# Tuning a nanobody against UPF0235 protein GW756_03580

Target, UPF0235 protein GW756_03580: MEFLASLKAQLKSKKDLKLKVKVTPSAPRSEIFDQLADGTLKVRLQAPPENGKANKALLKLLQKEFNAEAEIISGETSSKKQIRLDSREEP

Starting nanobody (VHH): QVQLVETGGGLVQTGGSLRLSCKASGRTSSLTAMGWFRQAPGKERDFVAKIRLRKGTTTYADSVKGRFTISRDNASNMVYLLMNNLKPEDTAVYYCAASDVLGIRSTSASFYDYWGQGTQVTVSS

Structure prediction before any mutation:
């Protein structure tokens, strides 16, 4: 997806990045599948809707996708969340 | 699998100091954060402090700010809790915890995947 490549380039350049996400839990698979006009990423998660499980699954998905550490900075109990990514330094 | 072992608990007088240590072993390369929780009898496990292993960023419960200091030594896979100016209300079992994710600004225990067995801290009047 072109928008993911753009975000990865921004993260590599700036070393950190803030994202908005909109989460749908209890999906057949976990994936980032779209971006809204305002830049918000649409994410579906295989994890159940309980906030702790879905939130952990979201963070693991983002960490793998972006090769970064990920943290929810707002919206812990909401489907709309703000995430901070911090790039992992790679040789 | 990650194993956590706490040491350094004991009995100390009010106003005293104690340093807890937590050794992480096993597959530690995926860990992003480590921290301390405590549980007094009849109470739920409460957040004390956490540290982000790569950056060293710390977070403290309000009740311990200014008195407790969390630190890490990544080369030895150790995390420490220096507890100064101890009070009787600090009496609890202290648990080391570790996570694959940074978690949320939340201090919830549910984000920690790995736990130690706990070490008793008793602060006498």
């Amino acid at each position: 997806m072109e928008f993911l490549a753009s975000l990865k380039a921004q993260l590599k350049s700036k070393k950190d990045l803030k994202l908005k996400v909109k989460v749908t839990p209890s999906a057949p698979r976990s994936e980032i599948f779209d971006q809204l006009a305002d830049g918000t990423l649409k994410v579906r998660l295989q994890a159940p809707p309980e906030n702790g499980k879905a939130n952990k699954a979201l963070l693991k998905l983002l960490q793998k996708e972006f090769n970064a550490e990920a943290e929810i900075i707002s919206g812990e109990t909401s489907s709309k969340k703000q995430i901070r990514l911090d790039s992992r330094e790679e040789p | 699998q990650v194993q956590l072992v706490e040491t350094g608990g004991g009995l100390v007088q009010t106003g005293g100091s104690l340093r807890l240590s937590c050794k992480a072993s096993g597959r530690t390369s995926s860990l992003t954060a480590m921290g301390w929780f405590r549980q007094a009898p009849g109470k739920e496990r409460d957040f004390v402090a956490k540290i982000r292993l790569r950056k060293g960023t710390t977070t403290y419960a309000d009740s311990v700010k200014g008195r407790f200091t969390i630190s890490r030594d990544n080369a030895s896979n150790m995390v420490y809790l220096l507890m100064n100016n101890l009070k009787p209300e600090d009496t609890a079992v202290y648990y080391c915890a570790a996570s694959d994710v940074l978690g949320i600004r939340s201090t919830s225990a549910s984000f920690y995947d790995y736990w130690g067995q706990g070490t008793q801290v008793t602060v006498s009047s």

The site on the target combines a helix face (Asn55, Lys56, Leu59, Lys60, Gln63), a strand running from Glu69 to Ile73, Glu76 in a loop, and Asp86 on another strand. The nanobody's CDR2 presents basic side chains to target Glu69 and Asp86, its CDR1 residue Thr32 rests against Glu69, and its CDR3 spans helix, strand and loop. Numbering is sequential along each chain, with no antibody scheme applied.

All structures and outcomes here are computed, and none has been checked by experiment. Each variant is compared with the parent sequence, meaning the best design so far, and every swap is in the nanobody.

## 1. p.Arg52Asn

Arg52 in CDR2 forms salt bridges with target Glu69 and Asp86. Changing it to asparagine is predicted to be very harmful, and the nanobody can no longer be placed reliably. A short, neutral amide probably cannot stand in for a long cation spanning both carboxylates.

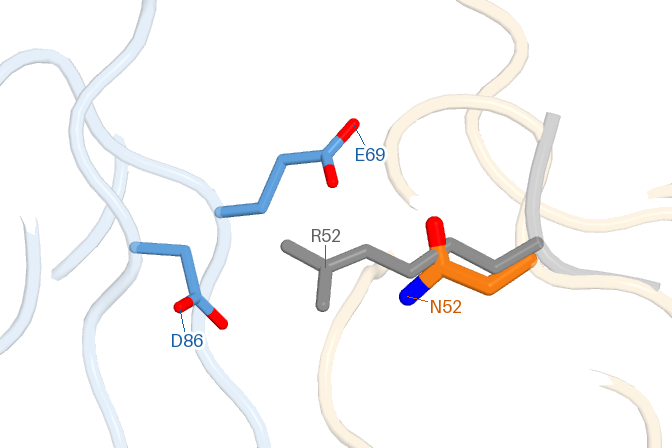
The p.Arg52Asn variant laid onto the parent's pose, with the old side chain gray, the new one orange, and target Glu69 and Asp86 blue. Throughout, dashed lines are the polar contacts of just the one model drawn; only those that persist from model to model count as bonds in the text.

## 2. p.Arg105Pro + p.Asp113Ser

In CDR3, Arg105 only grazes target Ile72, while Asp113 pairs with target Lys56. Predicted affinity is higher, and both swaps enter the parent sequence.

Pro105 lightly brushes target Glu71, Ile72 and Ile73, Ser113 gives up the salt bridge, and binder Gly103 gains a main-chain hydrogen bond with Ile72. Proline may shape the loop for pairing with the strand, though this variant cannot apportion the credit.

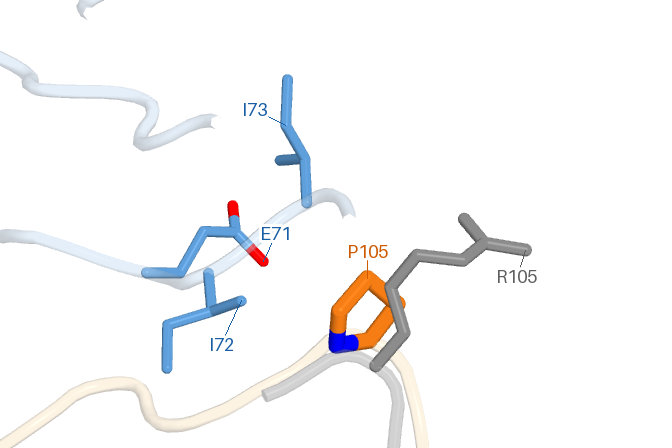
The p.Arg105Pro swap beside target Glu71, Ile72 and Ile73.

## 3. p.Phe111Tyr

Phe111 in CDR3 lies against target Asn55, Lys56 and Leu59. Tyrosine is expected to help and is carried forward. Its ring keeps those contacts while adding hydrogen bonds to target Asn55 and Glu76. The likely advantage is a hydroxyl that finds polar partners at no cost in packing.

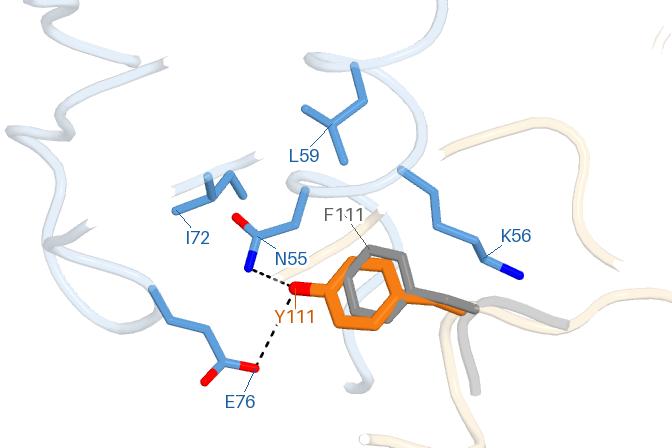
The p.Phe111Tyr swap among target Asn55, Lys56, Leu59, Ile72 and Glu76.

## 4. p.Ser110Pro

The backbone of CDR3 Ser110 hydrogen-bonds to target Lys56. With proline here, the nanobody is less likely to bind, by the model, so serine stays. The bond disappears, leaving only a faint contact with Lys56. Proline's restricted geometry may turn the backbone away from the lysine.

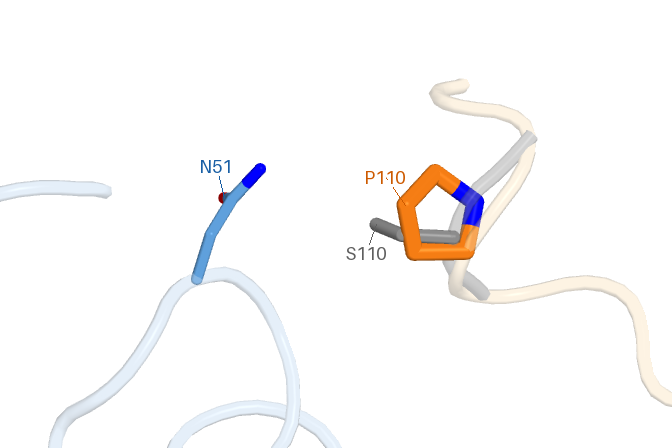
The p.Ser110Pro swap, shown with target Asn51.

## 5. p.Asp100Glu + p.Leu102Phe

Asp100 in CDR3 makes a salt bridge with target Lys60 and a backbone hydrogen bond to Gln63. Binder Leu102 lies along target Glu69, Ala70 and Glu71, pairing backbones with Ala70. The combination is predicted to be deleterious and is dropped.

Glu100 keeps both polar links, but Phe102 has no stable contact. Other binder residues shift too, with Ile104 meeting target Leu59 as Tyr111 leaves it. The lost strand contacts make phenylalanine the likelier culprit, although neither swap is tested alone.

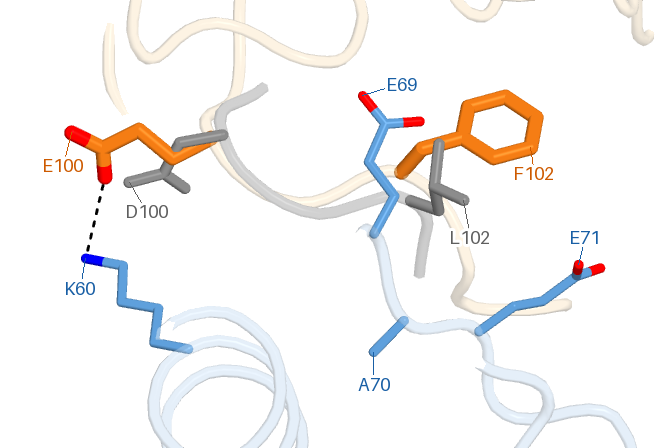
The p.Asp100Glu + p.Leu102Phe swaps with target Lys60, Glu69, Ala70 and Glu71.

## 6. p.Leu102Met

This time Leu102, which covers target Glu69 to Glu71, changes by itself. Predicted affinity is much lower. Methionine still touches target Ala70 and Glu71 but loses Glu69 and the backbone bond to Ala70. Since phenylalanine also loses that bond, the position seems to depend on leucine's compact, branched shape as well as its hydrophobicity.

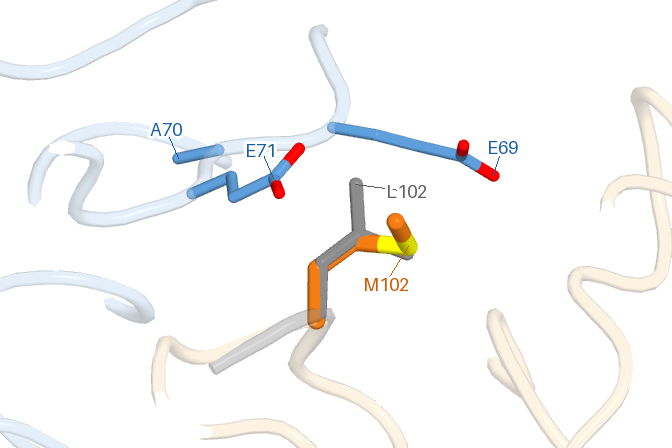
The p.Leu102Met swap alongside target Glu69, Ala70 and Glu71.

## 7. p.Ile104Gly

Ile104 in CDR3 rests on target Ile72 and Glu76. Removing its side chain is predicted to be beneficial, and glycine joins the parent sequence.

Gly104 itself makes little contact, but binder Pro105 now settles onto Ile72 and Glu76, and binder Val101 reaches target Lys56. The extra room or backbone freedom plausibly lets the loop seat more closely. A side chain can touch the target and still be in its neighbours' way.

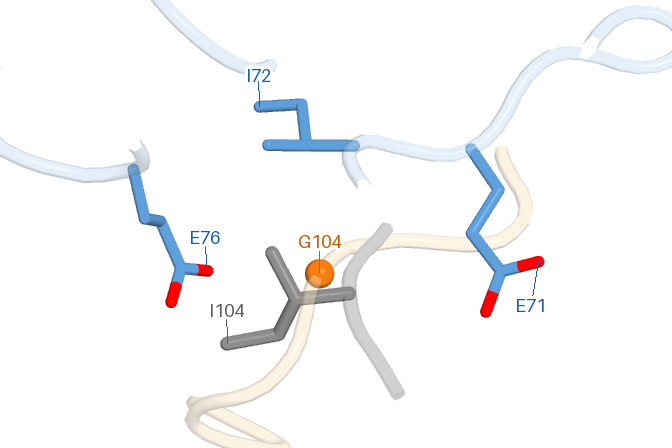
The p.Ile104Gly swap near target Glu71, Ile72 and Glu76.

## 8. p.Pro105Met

Pro105 now sits against target Ile72 and Glu76. Methionine is expected to hurt and is not kept. Its packing moves to target Ile73, and its backbone hydrogen-bonds to Glu76. That bond apparently does not make up for proline's rigidity and fit against Ile72.

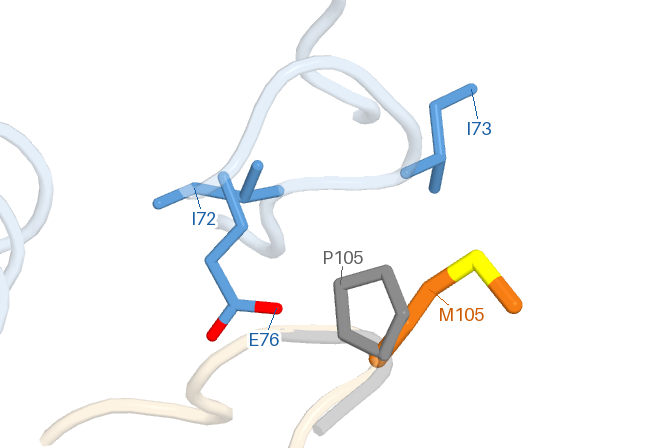
The p.Pro105Met swap with target Ile72, Ile73 and Glu76.

## 9. p.Gly103Phe + p.Pro105Asn

Gly103 pairs backbones with target Ile72, and Pro105 leans on target Ile72 and Glu76. By the model, this variant is far less likely to bind.

Phe103 merely skims target Glu71, and Asn105 finds no lasting partner. Binder Leu102 loses its bond to target Ala70, and even Arg54 in CDR2 loses its salt bridge to target Glu69. This suggests a disturbance of the whole pose, to which either swap could contribute.

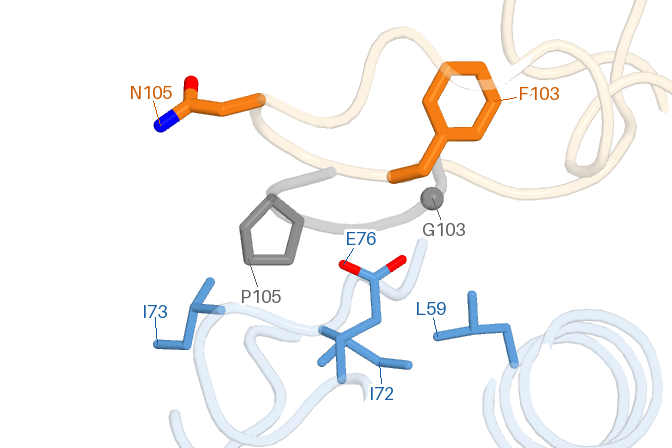
The p.Gly103Phe + p.Pro105Asn swaps with target Leu59, Ile72, Ile73 and Glu76.

## 10. p.Ser106Thr + p.Ser113Ile

In CDR3, Ser106 hydrogen-bonds to target Glu76 through both backbone and hydroxyl, whereas Ser113 hardly reaches target Lys56. The pair is predicted to be strongly deleterious, and no dependable binding geometry emerges. Threonine's extra methyl might crowd the bonds to Glu76, but an effect of isoleucine on the loop cannot be excluded.

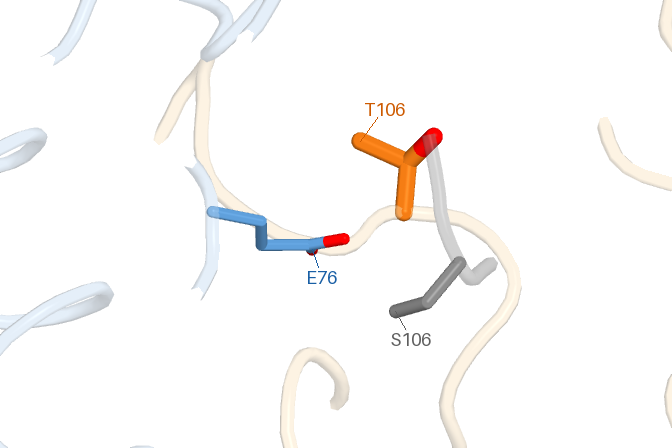
The p.Ser106Thr swap near target Glu76, with the variant laid onto the parent's pose.

## 11. p.Val101Trp + p.Pro105His

Val101 in CDR3 nestles among target Lys56, Leu59 and Lys60, while Pro105 covers target Ile72 and Glu76. Predicted affinity falls sharply, and the modelled complex is too uncertain for its contacts to be read. Tryptophan may be too large for valine's place on the helix, and histidine removes proline's constraint, so either could be responsible.

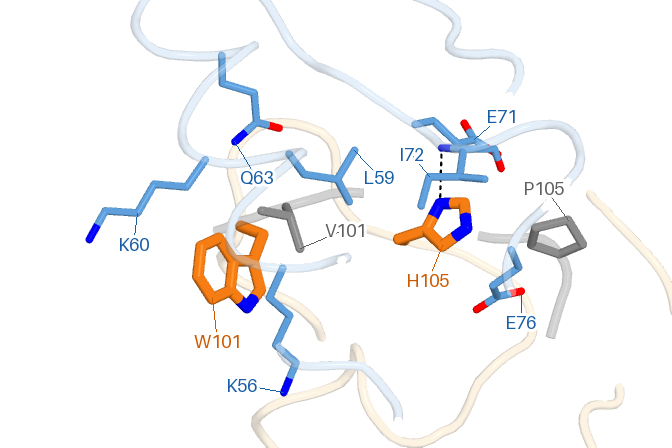
The p.Val101Trp + p.Pro105His swaps with target residues including Lys56, Leu59, Lys60, Ile72 and Glu76.

## 12. p.Gly104Lys

Gly104 has only glancing contact with target Ile72 and Glu76. Lysine is expected to hurt badly. It finds no salt bridge despite the nearby glutamates, and binder Leu102 and Gly103 lose their backbone bonds to the target strand. Together with the gain from removing isoleucine, this suggests that the loop seats best with no side chain here.

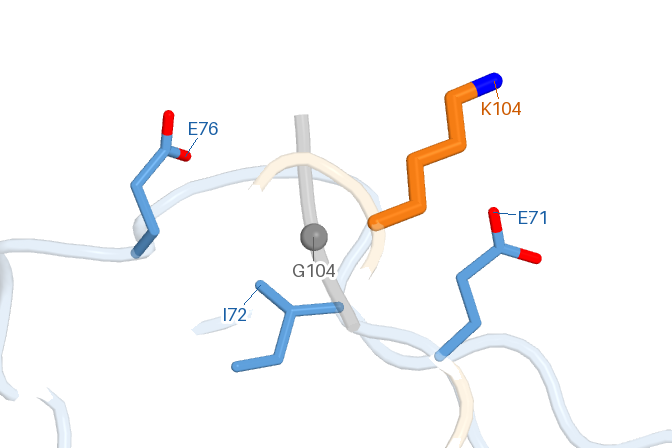
The p.Gly104Lys swap near target Glu71, Ile72 and Glu76.

## 13. p.Ser113Asp

Ser113, in marginal contact with target Lys56, reverts to the starting aspartate. The swap is predicted to be neutral, and the parent sequence keeps serine.

Asp113 forms salt bridges with target Lys56 and Lys60, while binder Val101 loses its contact with Lys56. Such ion pairs may only just repay the cost of shedding water. The result also hints that proline drove the gain in variant 2, though the background has since changed.

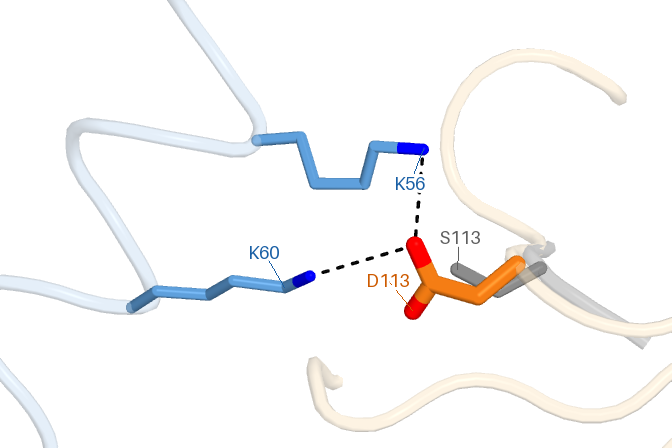
The p.Ser113Asp swap with target Lys56 and Lys60.

## 14. p.Arg54Ser

Arg54 in CDR2 makes a salt bridge with target Glu69 and a hydrogen bond to the backbone of target Ser87. Serine is predicted to be harmless but no improvement, so arginine stays. Ser54 hydrogen-bonds to Glu69, which may be enough while binder Arg52 supplies the countercharge.

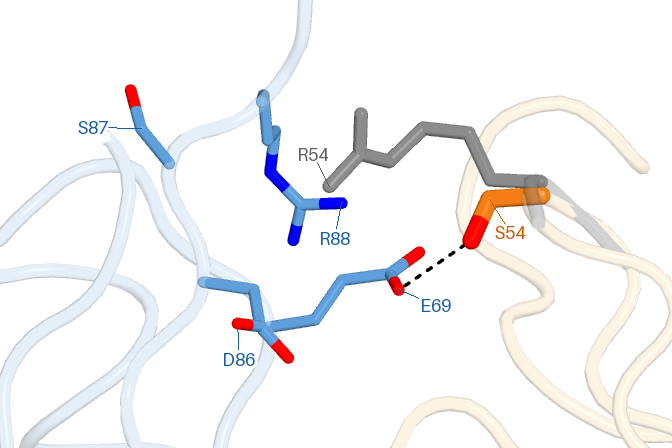
The p.Arg54Ser swap among target Glu69, Asp86, Ser87 and Arg88.

## 15. p.Gly104Tyr + p.Tyr111His

Gly104 sits lightly by target Ile72 and Glu76, while Tyr111 hydrogen-bonds to target Asn55 and Glu76 and presses against Leu59. Together the swaps are predicted to be severely harmful.

Tyr104 just brushes target Ile72, and His111 scarcely meets target Lys56. Binder Leu102, Gly103 and Ser106 all lose backbone bonds to the target. Bulk at 104 could disrupt the loop as lysine seems to, and histidine lacks tyrosine's reach, but their shares are unknown.

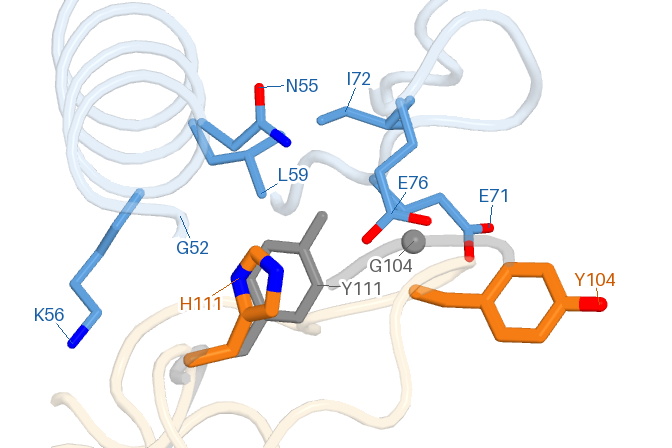
The p.Gly104Tyr + p.Tyr111His swaps with target residues including Asn55, Lys56, Leu59, Ile72 and Glu76.

## 16. p.Gly103Ile

Gly103 meets target Ile72 through a main-chain hydrogen bond. With isoleucine, predicted affinity is far lower. The new side chain contacts target Leu59, Ile72 and Glu76, but the backbone bonds to Ile72 and Ala70 vanish, and binder Pro105 comes away from Ile72. The added hydrophobic contact probably comes at the price of wedging the loop off the strand.

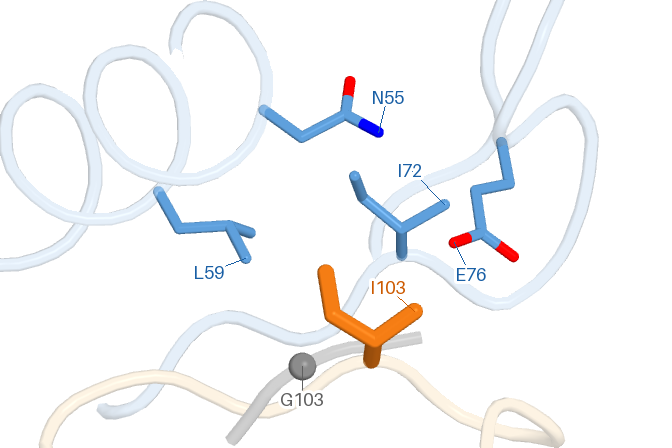
The p.Gly103Ile swap among target Asn55, Leu59, Ile72 and Glu76.

## 17. p.Lys55Arg

Lys55 in CDR2 forms a salt bridge with target Asp86. Arginine is expected to make little difference, and lysine is retained. Arg55 keeps the bridge, and binder Arg54 also pairs with Asp86. Either cation seems adequate, perhaps because this acidic patch is already well matched.

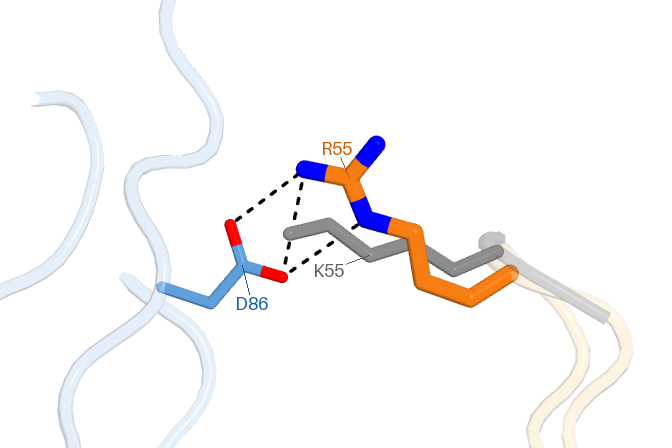
The p.Lys55Arg swap beside target Asp86.

## The resulting design and what the target wants

The best design is variant 7, which carries p.Ile104Gly + p.Arg105Pro + p.Phe111Tyr + p.Asp113Ser. Its predicted affinity is much higher than that of the starting nanobody, and its interface is modelled with confidence.

Final sequence: QVQLVETGGGLVQTGGSLRLSCKASGRTSSLTAMGWFRQAPGKERDFVAKIRLRKGTTTYADSVKGRFTISRDNASNMVYLLMNNLKPEDTAVYYCAASDVLGGPSTSASYYSYWGQGTQVTVSS

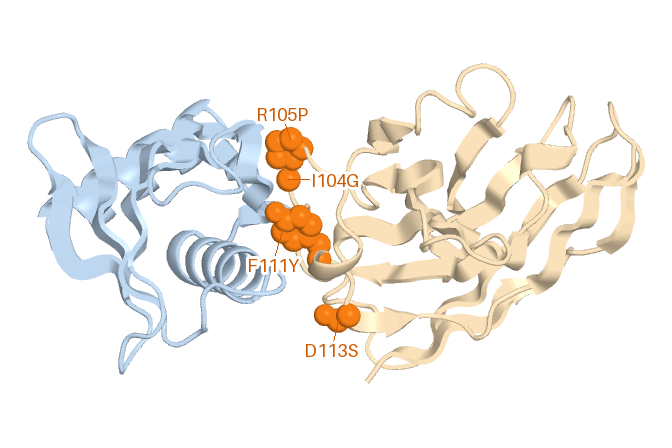
The final complex, with the target pale blue, the binder pale orange, and side chains that differ from the start as orange spheres.

Above all, the predictions favor a CDR3 whose backbone pairs with the target strand, with binder Leu102 bonded to target Ala70 and binder Gly103 to target Ile72. That arrangement does best with leucine at 102, glycine at 103 and 104, and proline at 105.

Around it, they favor a compact hydrophobic Val101 against the target helix, Ser106 hydrogen-bonded to target Glu76, and Tyr111 linking target Asn55 and Glu76 while covering Leu59. Binder Asp100 and the Ser110 backbone engage the helix lysines. The evidence for positions 100, 101 and 106 is less direct, since they change only in combined swaps.

In CDR2, the predictions favor Arg52 spanning target Glu69 and Asp86. The binder has more latitude elsewhere, accepting serine at 54, arginine at 55, and serine or aspartate at 113. The predictions argue against bulk at 103 or 104, methionine at 102 or 105, proline at 110, and gaining side-chain contacts at the expense of the backbone pairing.